# Designing an antibody Fv against the ABM domain-containing protein from Chloroflexota

An exposed phenylalanine in a loop was the landmark of this binding site. Two prolines followed it closely, and a helix carrying glutamate, glutamine and alanine ran alongside. The binder was an antibody Fv with a heavy chain (HC) and a light chain (LC). Both are numbered sequentially along the chains shown, not by an antibody scheme.

Target, ABM domain-containing protein: MYARVVTIYVKPGSMDEGINIYESSIVPAMKKQLGFKGTTLLANKDTNTALSISLWETEADMQAGEASGYLQTQFAKAAQLFTAPPANAHYEVAVQV

Starting design, HC and LC: VH: EVQLVESGGGLVQPGRSLRLSCAASGFTFSKHPMHWVRQAPGKGLEWVSGISGTGGTTDYADSVKGRFTISRDNAKNSLYLQMNSLRAEDTALYYCAKISDNFLDLANYGAYWGQGTLVTVSS VL: DIQMTQSPSSLSASVGDRVTITCRASQSIYAILNWFQHKPGKAPKLLIYGAKWLQSGVPSRFSGSGSGTDFTLTISSLQPEDFATYYCQQTLDSTKLTFGQGTKLEIK

Predicted structure:
């Protein structure tokens, strides 16, 4: 099982708008992808930072979602809220409870 | 070190055909859309055609639709442009380009171009 | 299809000047816009991606702004090496691109 962790930096006061776009546009797109196992968005309004942690059955399934362009198009609706380029990192899930 | 090397340009008569090639290296070729972009003498950059990483989606500028065909061979890391029914206005320097469409992947973000291959369509 | 209109078509300026180039899209492209610098005999060079993010190795005197349909490239203090043609380019569809017609920046 693999995880994509995207660190997201938003304008002060824009976190709730970013969460709404994530829930309404990004989550439905991820749920349609082969091998999708779930996602969590963590939000810190004090630092204006969010973490998107998505889980995938295989490494190939995780990487295919980035290559499609569909998730980029949905995420682009939030890009005007960003104060820095997002950071994208890939992990193997070692422990999950 | 992304590298793109175009070839296949030359002098050709109107109505004839030419096939351009682009050899790609330094990245996972099959994961990235690729493009042909041209610049005619004294003119700006004009997008010609694009193809998805898998080759399943292709698009063309109106000026070349029905005459040009973009393709790729992911086993050979190669991009192609088949140009049929060439016209004088197709005279240009043709670039192979990798232009990132996913700014969320900073390790692979960028735009990379070859040096171009010159196509001259003249009697 | 998405049309990209740049303004001005050409611009004369002196070293040290602040230069502003605008780009207008025929429909919203959100923030999915690149700026390129192109010099004769060289491949185009990416300056700005995502409308506002500076590409690695590009001087900080370059900046971009805008979202939706209206975008701006700014050079805060023009240097001799900045005389070139500048293009905006949309990437909303990964297999369909559109360039603006270009802005030629010339020495005054």
């Amino acid at each position: 099982m693999y995880a994509r962790v995207v660190t997201i930096y938003v304008k002060p006061g824009s976190m709730d708008e970013g969460i709404n776009i994530y829930e309404s546009s990004i989550v439905p797109a991820m749920k349609k992808q082969l091998g999708f196992k779930g996602t969590t968005l963590l939000a810190n309004k004090d630092t204006n930072t969010a973490l998107s942690i998505s889980l995938w059955e295989t490494e190939a399934d995780m990487q295919a979602g980035e290559a499609s362009g569909y998730l980029q198009t949905q995420f682009a609706k939030a890009a005007q809220l960003f104060t820095a380029p997002p950071a994208n990192a890939h992990y193997e899930v070692a422990v999950q409870v | 070190e992304v590298q793109l090397v175009e070839s296949g340009g030359g002098l050709v008569q109107p109505g004839r055909s030419l096939r351009l090639s682009c050899a790609a290296s330094g990245f996972t070729f099959s994961k990235h859309p690729m493009h042909w972009v041209r610049q005619a003498p004294g003119k700006g950059l004009e997008w010609v055609s694009g193809i998805s990483g898998t080759g399943g989606t292709t698009d063309y500028a109106d000026s070349v639709k029905g005459r040009f065909t973009i393709s790729r061979d992911n086993a050979k890391n190669s991009l192609y442009l088949q140009m049929n029914s060439l016209r004088a206005e197709d005279t240009a320097l043709y670039y192979c380009a990798k232009i990132s469409d996913n700014f969320l992947d900073l390790a692979n973000y960028g735009a990379y171009w070859g040096q171009g291959t010159l196509v001259t369509v003249s009697s | 299809d998405i049309q990209m209109t740049q303004s001005p078509s050409s611009l004369s300026a002196s070293v040290g000047d602040r230069v502003t180039i605008t780009c207008r899209a025929s429909q919203s492209i959100y923030a999915i816009l690149n700026w390129f610098q192109h010099k004769p005999g060289k491949a185009p060079k990416l300056l700005i991606y995502g409308a506002k993010w500076l590409q690695s190795g590009v001087p900080s005197r370059f900046s971009g702004s805008g979202s939706g349909t209206d975008f701006t490239l700014t050079i805060s203090s023009l240097q001799p090496e900045d005389f070139a043609t500048y293009y905006c380019q949309q990437t909303l569809d990964s297999t369909k691109l559109t360039f603006g017609q270009g802005t030629k920046l010339e020495i005054k």

The landmark was target Phe82, and the prolines were Pro85 and Pro86. In the starting model, LC Trp53 lay across the loop from Phe82 to Pro85, and LC Lys52 hydrogen-bonded to the backbone of Phe82. HC Phe103, Leu104 and Leu106 met the loop from the other chain. On the helix, LC Tyr30 and Ile32 rested against Ala76, and HC Lys31 bonded to Gln63.

Structures and outcomes here are all computed; none was measured. Whether any of these designs really binds is unknown. Each trial was compared with the reference, the best design so far.

## Trial 1: LC Lys52 to Trp

The modeled complex suggested that LC Lys52 to Trp, in CDR-L2, loosened binding by a wide margin versus the reference. The lysine side chain had hydrogen-bonded to the backbone of target Phe82. With tryptophan, the model settled on no reliable pose. The likely problem was swapping a slim, charged side chain for a bulky, uncharged one. The reference stayed.

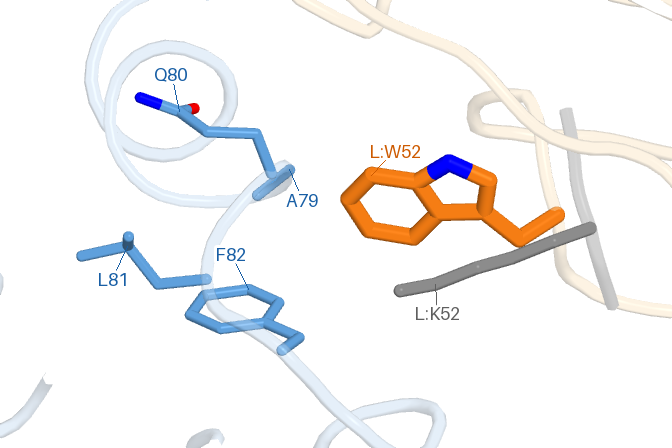
Close-up of LC Lys52 to Trp near target Ala79, Gln80, Leu81 and Phe82, with the old side chain gray, the new one orange and the target residues blue. The close-ups each come from a single predicted structure, whose polar contacts are dashed; the text counts only contacts that most of the models share.

## Trial 2: HC Thr54 to Asp, HC Asp101 to Thr, LC Ile32 to Tyr

For HC Thr54 to Asp, HC Asp101 to Thr and LC Ile32 to Tyr together, predicted binding was far lower. Thr54 (CDR-H2) had no steady target contact, Asp101 (CDR-H3) bonded through its backbone to target Gln72, and Ile32 (CDR-L1) packed against Ala76. The new arrangement could not be placed reliably. Tyrosine's extra bulk beside the helix may have contributed, but the trial could not separate the three changes. The reference stayed.

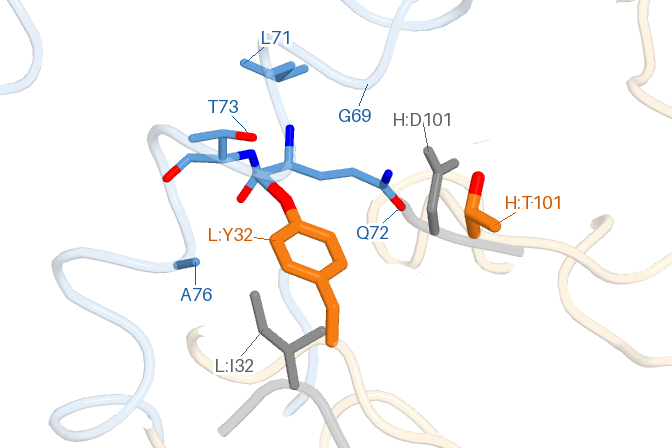
Close-up of LC Ile32 to Tyr and HC Asp101 to Thr near target Gly69, Leu71, Gln72, Thr73 and Ala76.

## Trial 3: LC Trp53 to Ile

LC Trp53 to Ile, in CDR-L2, was predicted to weaken binding severely. Tryptophan had covered target Phe82, Thr83, Ala84 and Pro85. No dependable pose emerged for isoleucine, which is smaller and has no aromatic ring, so it probably covered this loop less well. The reference was kept.

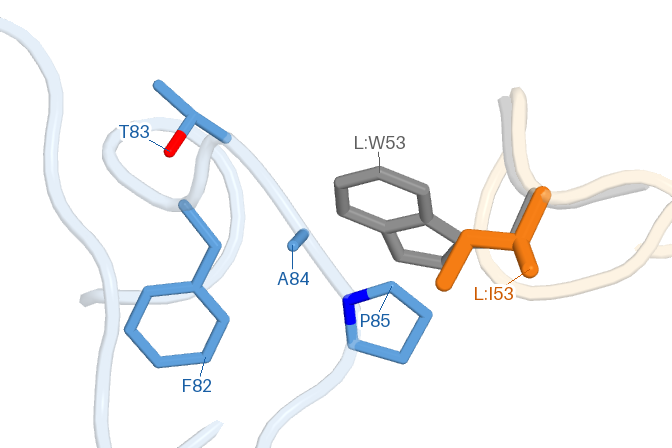
Close-up of LC Trp53 to Ile, the variant laid onto the earlier design's pose, near target Phe82, Thr83, Ala84 and Pro85.

## Trial 4: HC Asp105 to Glu, HC Leu106 to Ala, LC Lys52 to Arg

As a result of HC Asp105 to Glu, HC Leu106 to Ala and LC Lys52 to Arg, predicted affinity decreased. Asp105 had sat near target Glu66, a like charge; Leu106 had packed on Pro85; and Lys52 had held the backbone of Phe82. The variant's contacts could not be read with confidence. Alanine offers less greasy surface than leucine, a plausible cost, though no single change could be blamed. The reference stayed.

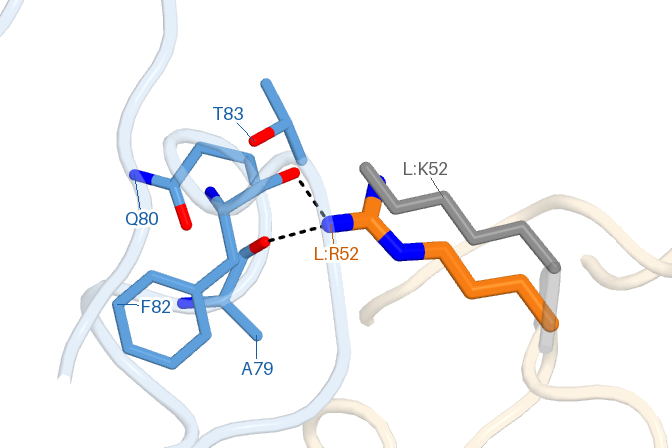
Close-up of LC Lys52 to Arg near target Ala79, Gln80, Phe82 and Thr83.

## Trial 5: LC Tyr30 to Val

Relative to the reference, LC Tyr30 to Val, in CDR-L1, seemed to leave predicted complex formation about unaffected. Tyrosine had packed on target Ala76 and Lys77; the smaller valine kept only Ala76. Elsewhere, HC Asn102 gained a hydrogen bond to Glu66, HC Phe103 reached Ala76, and HC Asp105 bonded to the backbone of Asn88. HC Leu104 lost Pro86, and LC Lys52 lost its bond to Phe82. These gains and losses may have offset each other. The reference did not change.

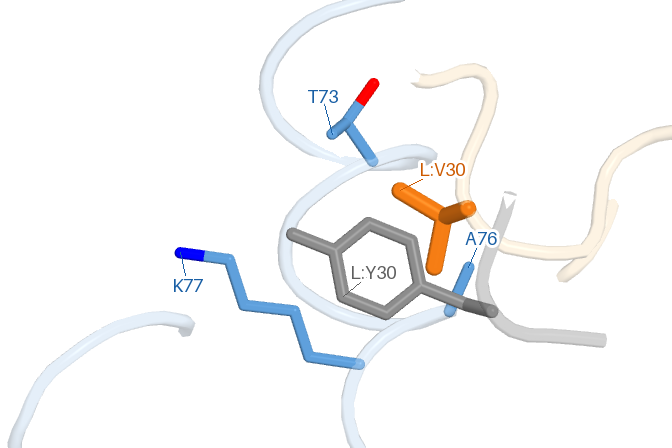
Close-up of LC Tyr30 to Val near target Thr73, Ala76 and Lys77.

## Trial 6: HC Asn102 to Leu, HC Leu104 to Gly, HC Asp105 to His

The predicted change in binding for HC Asn102 to Leu, HC Leu104 to Gly and HC Asp105 to His, all in CDR-H3, was essentially none. The binder shifted on the target. Leu102 packed on Gln72 and Pro86 in place of asparagine's backbone bond to Gln72, Gly104 lost leucine's contacts with Phe75 and Pro86, and His105 only grazed Glu66. HC Asp101 lost its backbone bond to Gln72, while HC Phe103 moved onto Val6, Leu71 and Phe75. That new greasy packing may have made up for the missing leucine. The reference stayed.

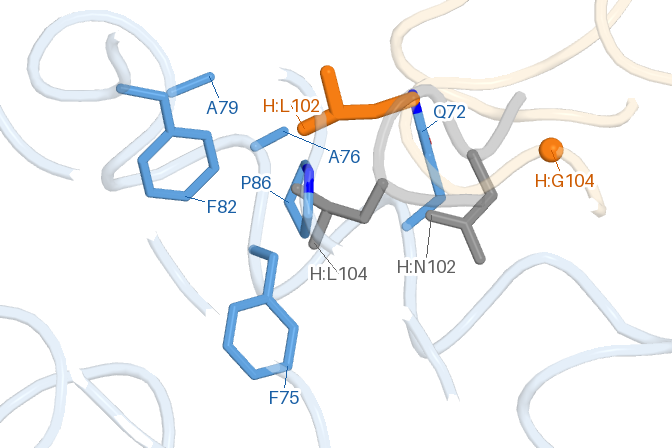
Close-up of HC Asn102 to Leu and HC Leu104 to Gly, the old binder laid onto the new pose, near target Gln72, Phe75, Ala76, Ala79, Phe82 and Pro86.

## Trial 7: HC Asp105 to Tyr, LC Lys52 to Asn, LC Trp53 to Phe

The modeled complex suggested that HC Asp105 to Tyr, LC Lys52 to Asn and LC Trp53 to Phe together loosened binding versus the reference. They replaced the acid near target Glu66, the lysine bonded to the backbone of Phe82, and the tryptophan spread over Phe82 to Pro85. The model gave no trustworthy new contacts. Both light-chain replacements were smaller, which may have left the loop less well held, but the shares were not separable. The reference was kept.

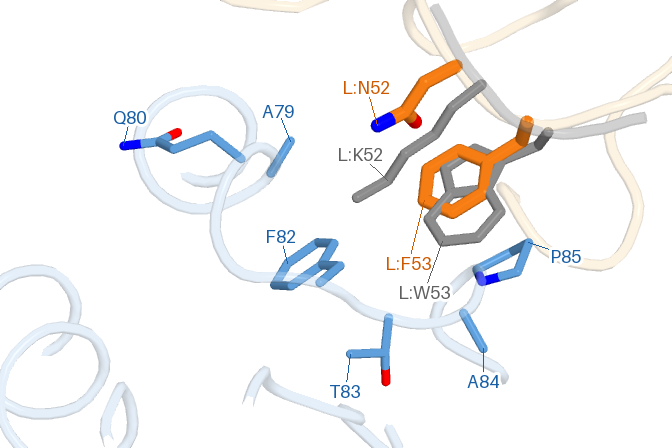
Close-up of LC Trp53 to Phe and LC Lys52 to Asn near target Ala79, Gln80, Phe82, Thr83, Ala84 and Pro85.

## Trial 8: LC Tyr30 to Phe

For LC Tyr30 to Phe, predicted binding was lower. The tyrosine had packed on target Ala76 and Lys77, and phenylalanine differs from it only by lacking the hydroxyl. No pose could be relied on, and the earlier contacts showed no hydrogen bond from that group. They therefore do not explain the loss, especially as valine had been tolerated here. The reference stayed.

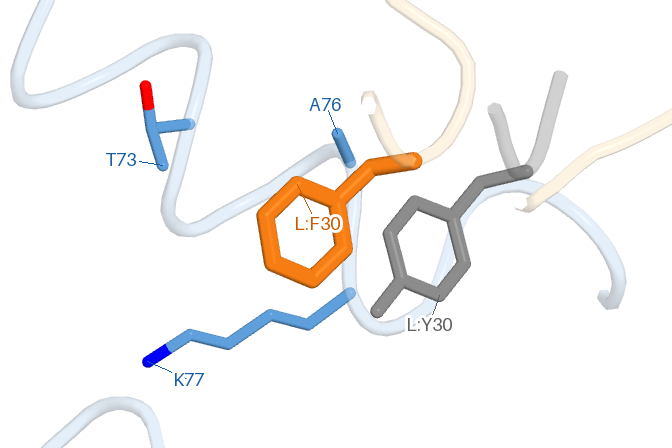
Close-up of LC Tyr30 to Phe near target Thr73, Ala76 and Lys77.

## Trial 9: HC Gly110 to Asn

HC Gly110 to Asn, late in CDR-H3, was predicted to improve binding. Neither residue touched the target steadily. Elsewhere in the loop, HC Asn102 gained a hydrogen bond and packing with target Glu66, and HC Phe103 gained a backbone bond to Gln72, while HC Leu104 lost Pro86. Glycine is unusually flexible, so asparagine may have helped indirectly by steadying the loop. This design became the new reference.

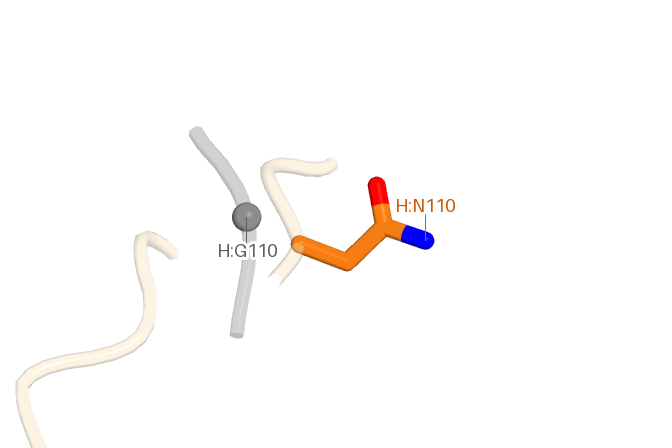
Close-up of HC Gly110 to Asn, with no target residue close enough to be drawn.

## Trial 10: HC Asp101 to Asn

As a result of HC Asp101 to Asn, predicted affinity held at about the same level. In the new reference, Asp101 made only slight contact with target Gln72; asparagine did likewise and brushed Ala67. HC Lys31 gained a hydrogen bond to Gln63, but HC Asn102 lost its bond to Glu66. With so little contact at position 101, removing its charge probably mattered little. The reference stayed.

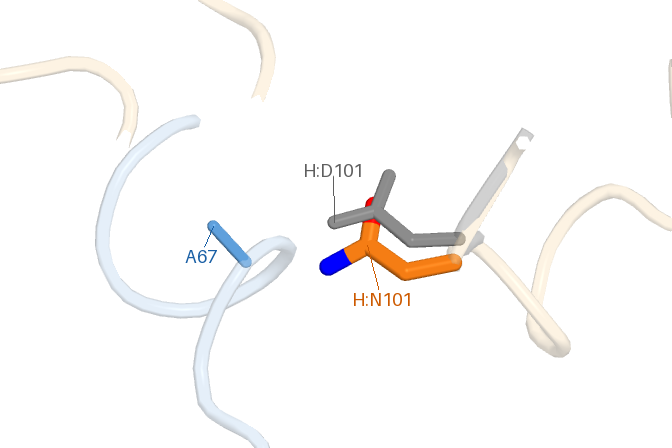
Close-up of HC Asp101 to Asn near target Ala67.

## Trial 11: LC Trp53 to Arg

Relative to the reference, LC Trp53 to Arg seemed to disfavor predicted complex formation strongly. The tryptophan had again covered target Phe82, Thr83, Ala84 and Pro85. Arginine is long but charged and not aromatic, probably a poor substitute over this largely greasy loop. Its own contacts could not be modeled with confidence. The reference was retained.

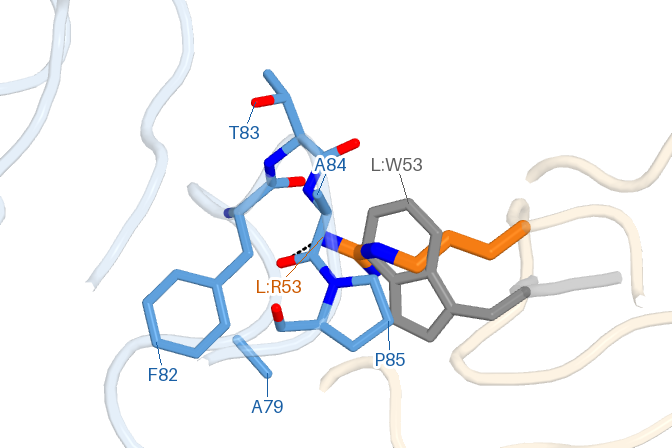
Close-up of LC Trp53 to Arg near target Ala79, Phe82, Thr83, Ala84 and Pro85.

## Trial 12: LC Lys52 to Arg

The predicted change in binding for LC Lys52 to Arg was close to none. Arginine kept the side-chain hydrogen bond to the backbone of target Phe82 and added one to that of Ala79. HC Lys31 also formed a salt bridge with Glu59. Keeping the positive charge probably explains why the swap was tolerated, but the extra bonds brought no predicted gain. The reference stayed.

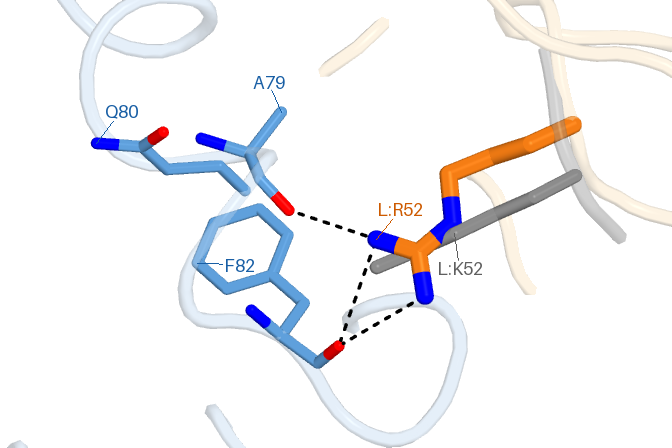
Close-up of LC Lys52 to Arg near target Ala79, Gln80 and Phe82.

## Trial 13: HC Leu104 to Val

The modeled complex suggested that HC Leu104 to Val, in CDR-H3, loosened binding greatly versus the reference. Leucine had packed among target Arg4, Glu66, Leu71 and Phe75. Valine, one carbon shorter, probably filled that space less well, though no firm pose showed how. The earlier glycine trio had bound in a shifted pose, so it is not a direct comparison. The reference stayed.

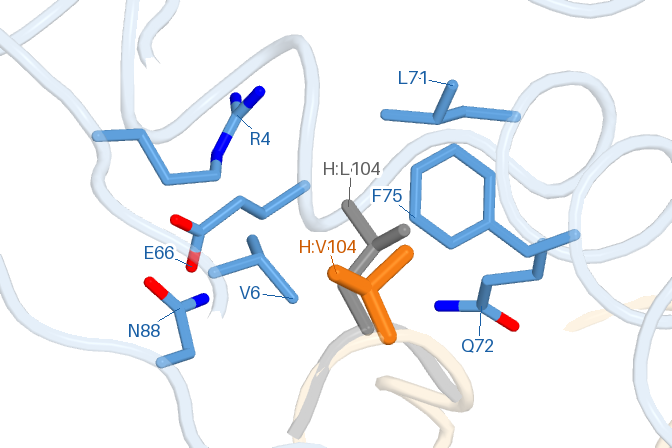
Close-up of HC Leu104 to Val near target Arg4, Val6, Glu66, Leu71, Gln72, Phe75 and Asn88.

## Trial 14: HC Leu106 to Asp

For HC Leu106 to Asp, predicted binding was lower. Leucine had packed on target Pro85 and Pro86 and shared a backbone-to-backbone hydrogen bond with Pro86; aspartate kept only packing on Pro85. HC Asn102 lost Glu66, and HC Asp105 lost its bond to the backbone of Asn88. New contacts from HC Phe103 to Ala76, HC Leu104 to Pro86 and LC Lys52 to the backbone of Ala79 did not compensate. A charged side chain probably suited the prolines poorly. The reference was kept.

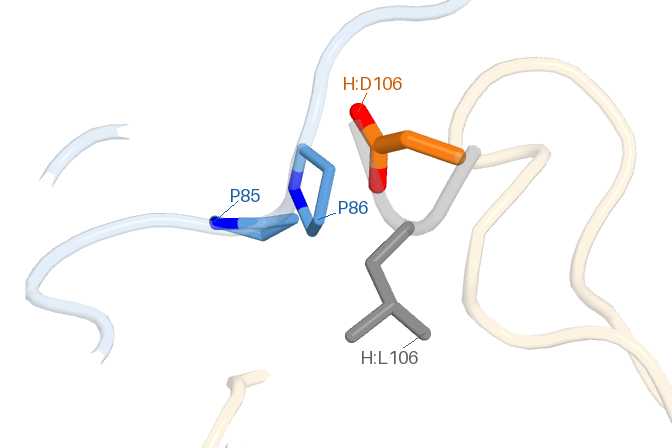
Close-up of HC Leu106 to Asp near target Pro85 and Pro86.

## Trial 15: HC Phe103 to Tyr

HC Phe103 to Tyr was predicted to have almost no effect on binding. The backbone hydrogen bond to target Gln72 remained, and tyrosine also packed on that residue. Tyrosine keeps the aromatic ring, which may be why the site accepted it. The reference stayed.

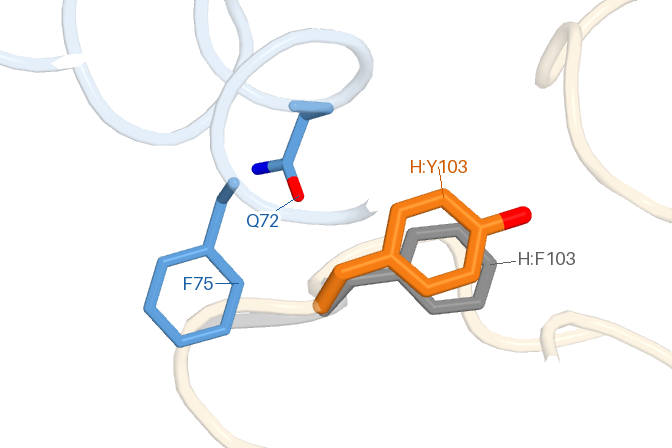
Close-up of HC Phe103 to Tyr near target Gln72 and Phe75.

## Trial 16: LC Ile32 to Met

As a result of LC Ile32 to Met, in CDR-L1, predicted affinity increased. Both side chains packed on target Ala76. Around them, HC Phe103 gained Ala76 and Ala79, and LC Leu92 gained Thr73. Methionine is longer and more flexible than isoleucine, so it may have let the surroundings settle closer to the helix. This design became the new reference.

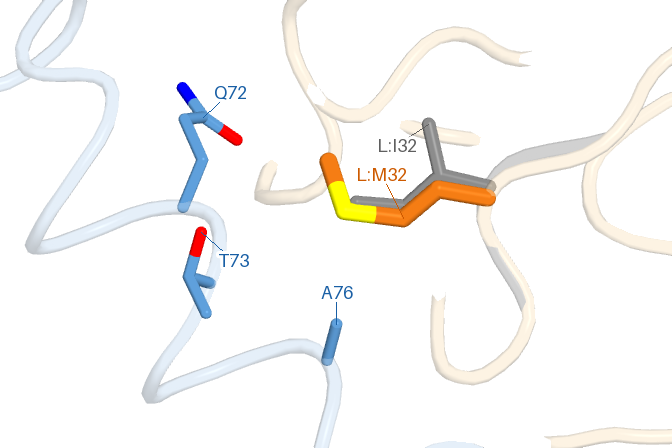
Close-up of LC Ile32 to Met near target Gln72, Thr73 and Ala76.

## Trial 17: HC Leu104 to Ile

Relative to the reference, HC Leu104 to Ile seemed to leave predicted complex formation about unaffected. Both residues packed on target Leu71, Gln72 and Phe75 and kept a backbone hydrogen bond to Gln72; isoleucine exchanged Arg4 for Val6. The two side chains are equally large and greasy, which probably explains the tie. The reference stayed.

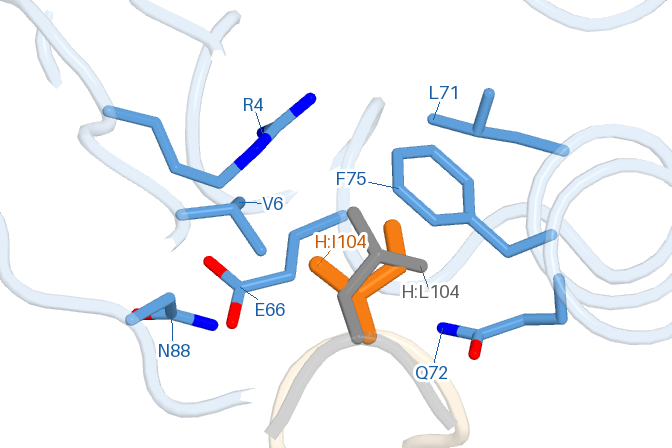
Close-up of HC Leu104 to Ile near target Arg4, Val6, Glu66, Leu71, Gln72, Phe75 and Asn88.

## Trial 18: HC Gly53 to Ala, HC Ser100 to Asp, HC Asp101 to Thr

The predicted change in binding for HC Gly53 to Ala, HC Ser100 to Asp and HC Asp101 to Thr together was an increase. Positions 53 (CDR-H2) and 100 (CDR-H3) had no steady target contact before or after, and position 101 still only skimmed Gln72. HC Leu104 gained target Glu66 and lost Gln72. These contacts do not explain the gain, nor show which change mattered. This design became the new reference.

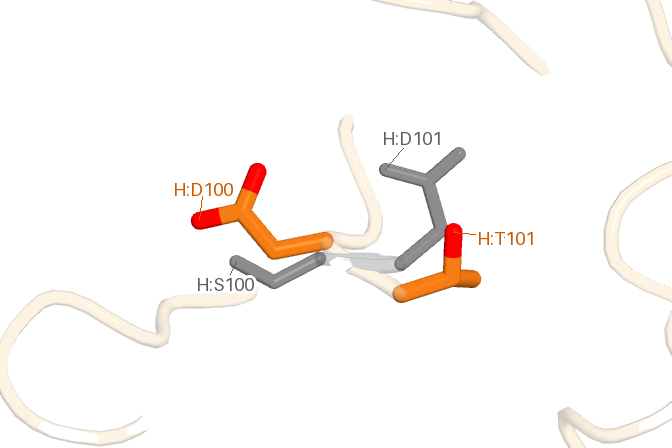
Close-up of HC Asp101 to Thr and HC Ser100 to Asp, with no target residue close enough to be drawn.

## The overall best design

The design from trial 18 was the overall best, with predicted binding far better than the start's. Its modeled interface carried moderate confidence.

Final design, HC and LC: VH: EVQLVESGGGLVQPGRSLRLSCAASGFTFSKHPMHWVRQAPGKGLEWVSGISATGGTTDYADSVKGRFTISRDNAKNSLYLQMNSLRAEDTALYYCAKIDTNFLDLANYNAYWGQGTLVTVSS VL: DIQMTQSPSSLSASVGDRVTITCRASQSIYAMLNWFQHKPGKAPKLLIYGAKWLQSGVPSRFSGSGSGTDFTLTISSLQPEDFATYYCQQTLDSTKLTFGQGTKLEIK

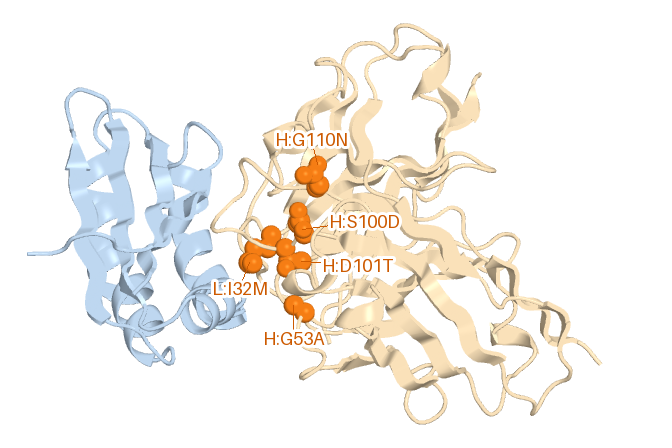
The whole final complex, target pale blue and binder pale orange, with the side chains that differ from the start as orange spheres.

## What this target wants from a binder

The predictions favor a broad aromatic cover over target Phe82 to Pro85. LC Trp53 filled that role; isoleucine and arginine each lost badly alone, and phenylalanine appeared only in a losing group. Beside it, LC position 52 favors a positive side chain that can reach the backbone of Phe82. Lysine and arginine were level when tested singly, whereas tryptophan failed.

In CDR-H3, position 104 favors a large aliphatic side chain against Leu71 and Phe75: leucine or isoleucine, not valine. Position 106 favors leucine against Pro85 and Pro86, and aspartate is best avoided. Position 103 accepted phenylalanine or tyrosine. HC Asp105 bonded to the backbone of Asn88 in the final model, but it was changed only in groups, so its own worth remains unsettled.

Against the helix at Ala76, the predictions favor methionine over isoleucine at LC position 32. Tyrosine there was tried only within a losing group. LC Tyr30 is best kept: valine matched it, but phenylalanine did worse for no clear reason.

Residues away from the target deserve attention too. Asparagine at HC position 110 helped without touching it, and so did the final heavy-chain trio, whose separate contributions remain unknown.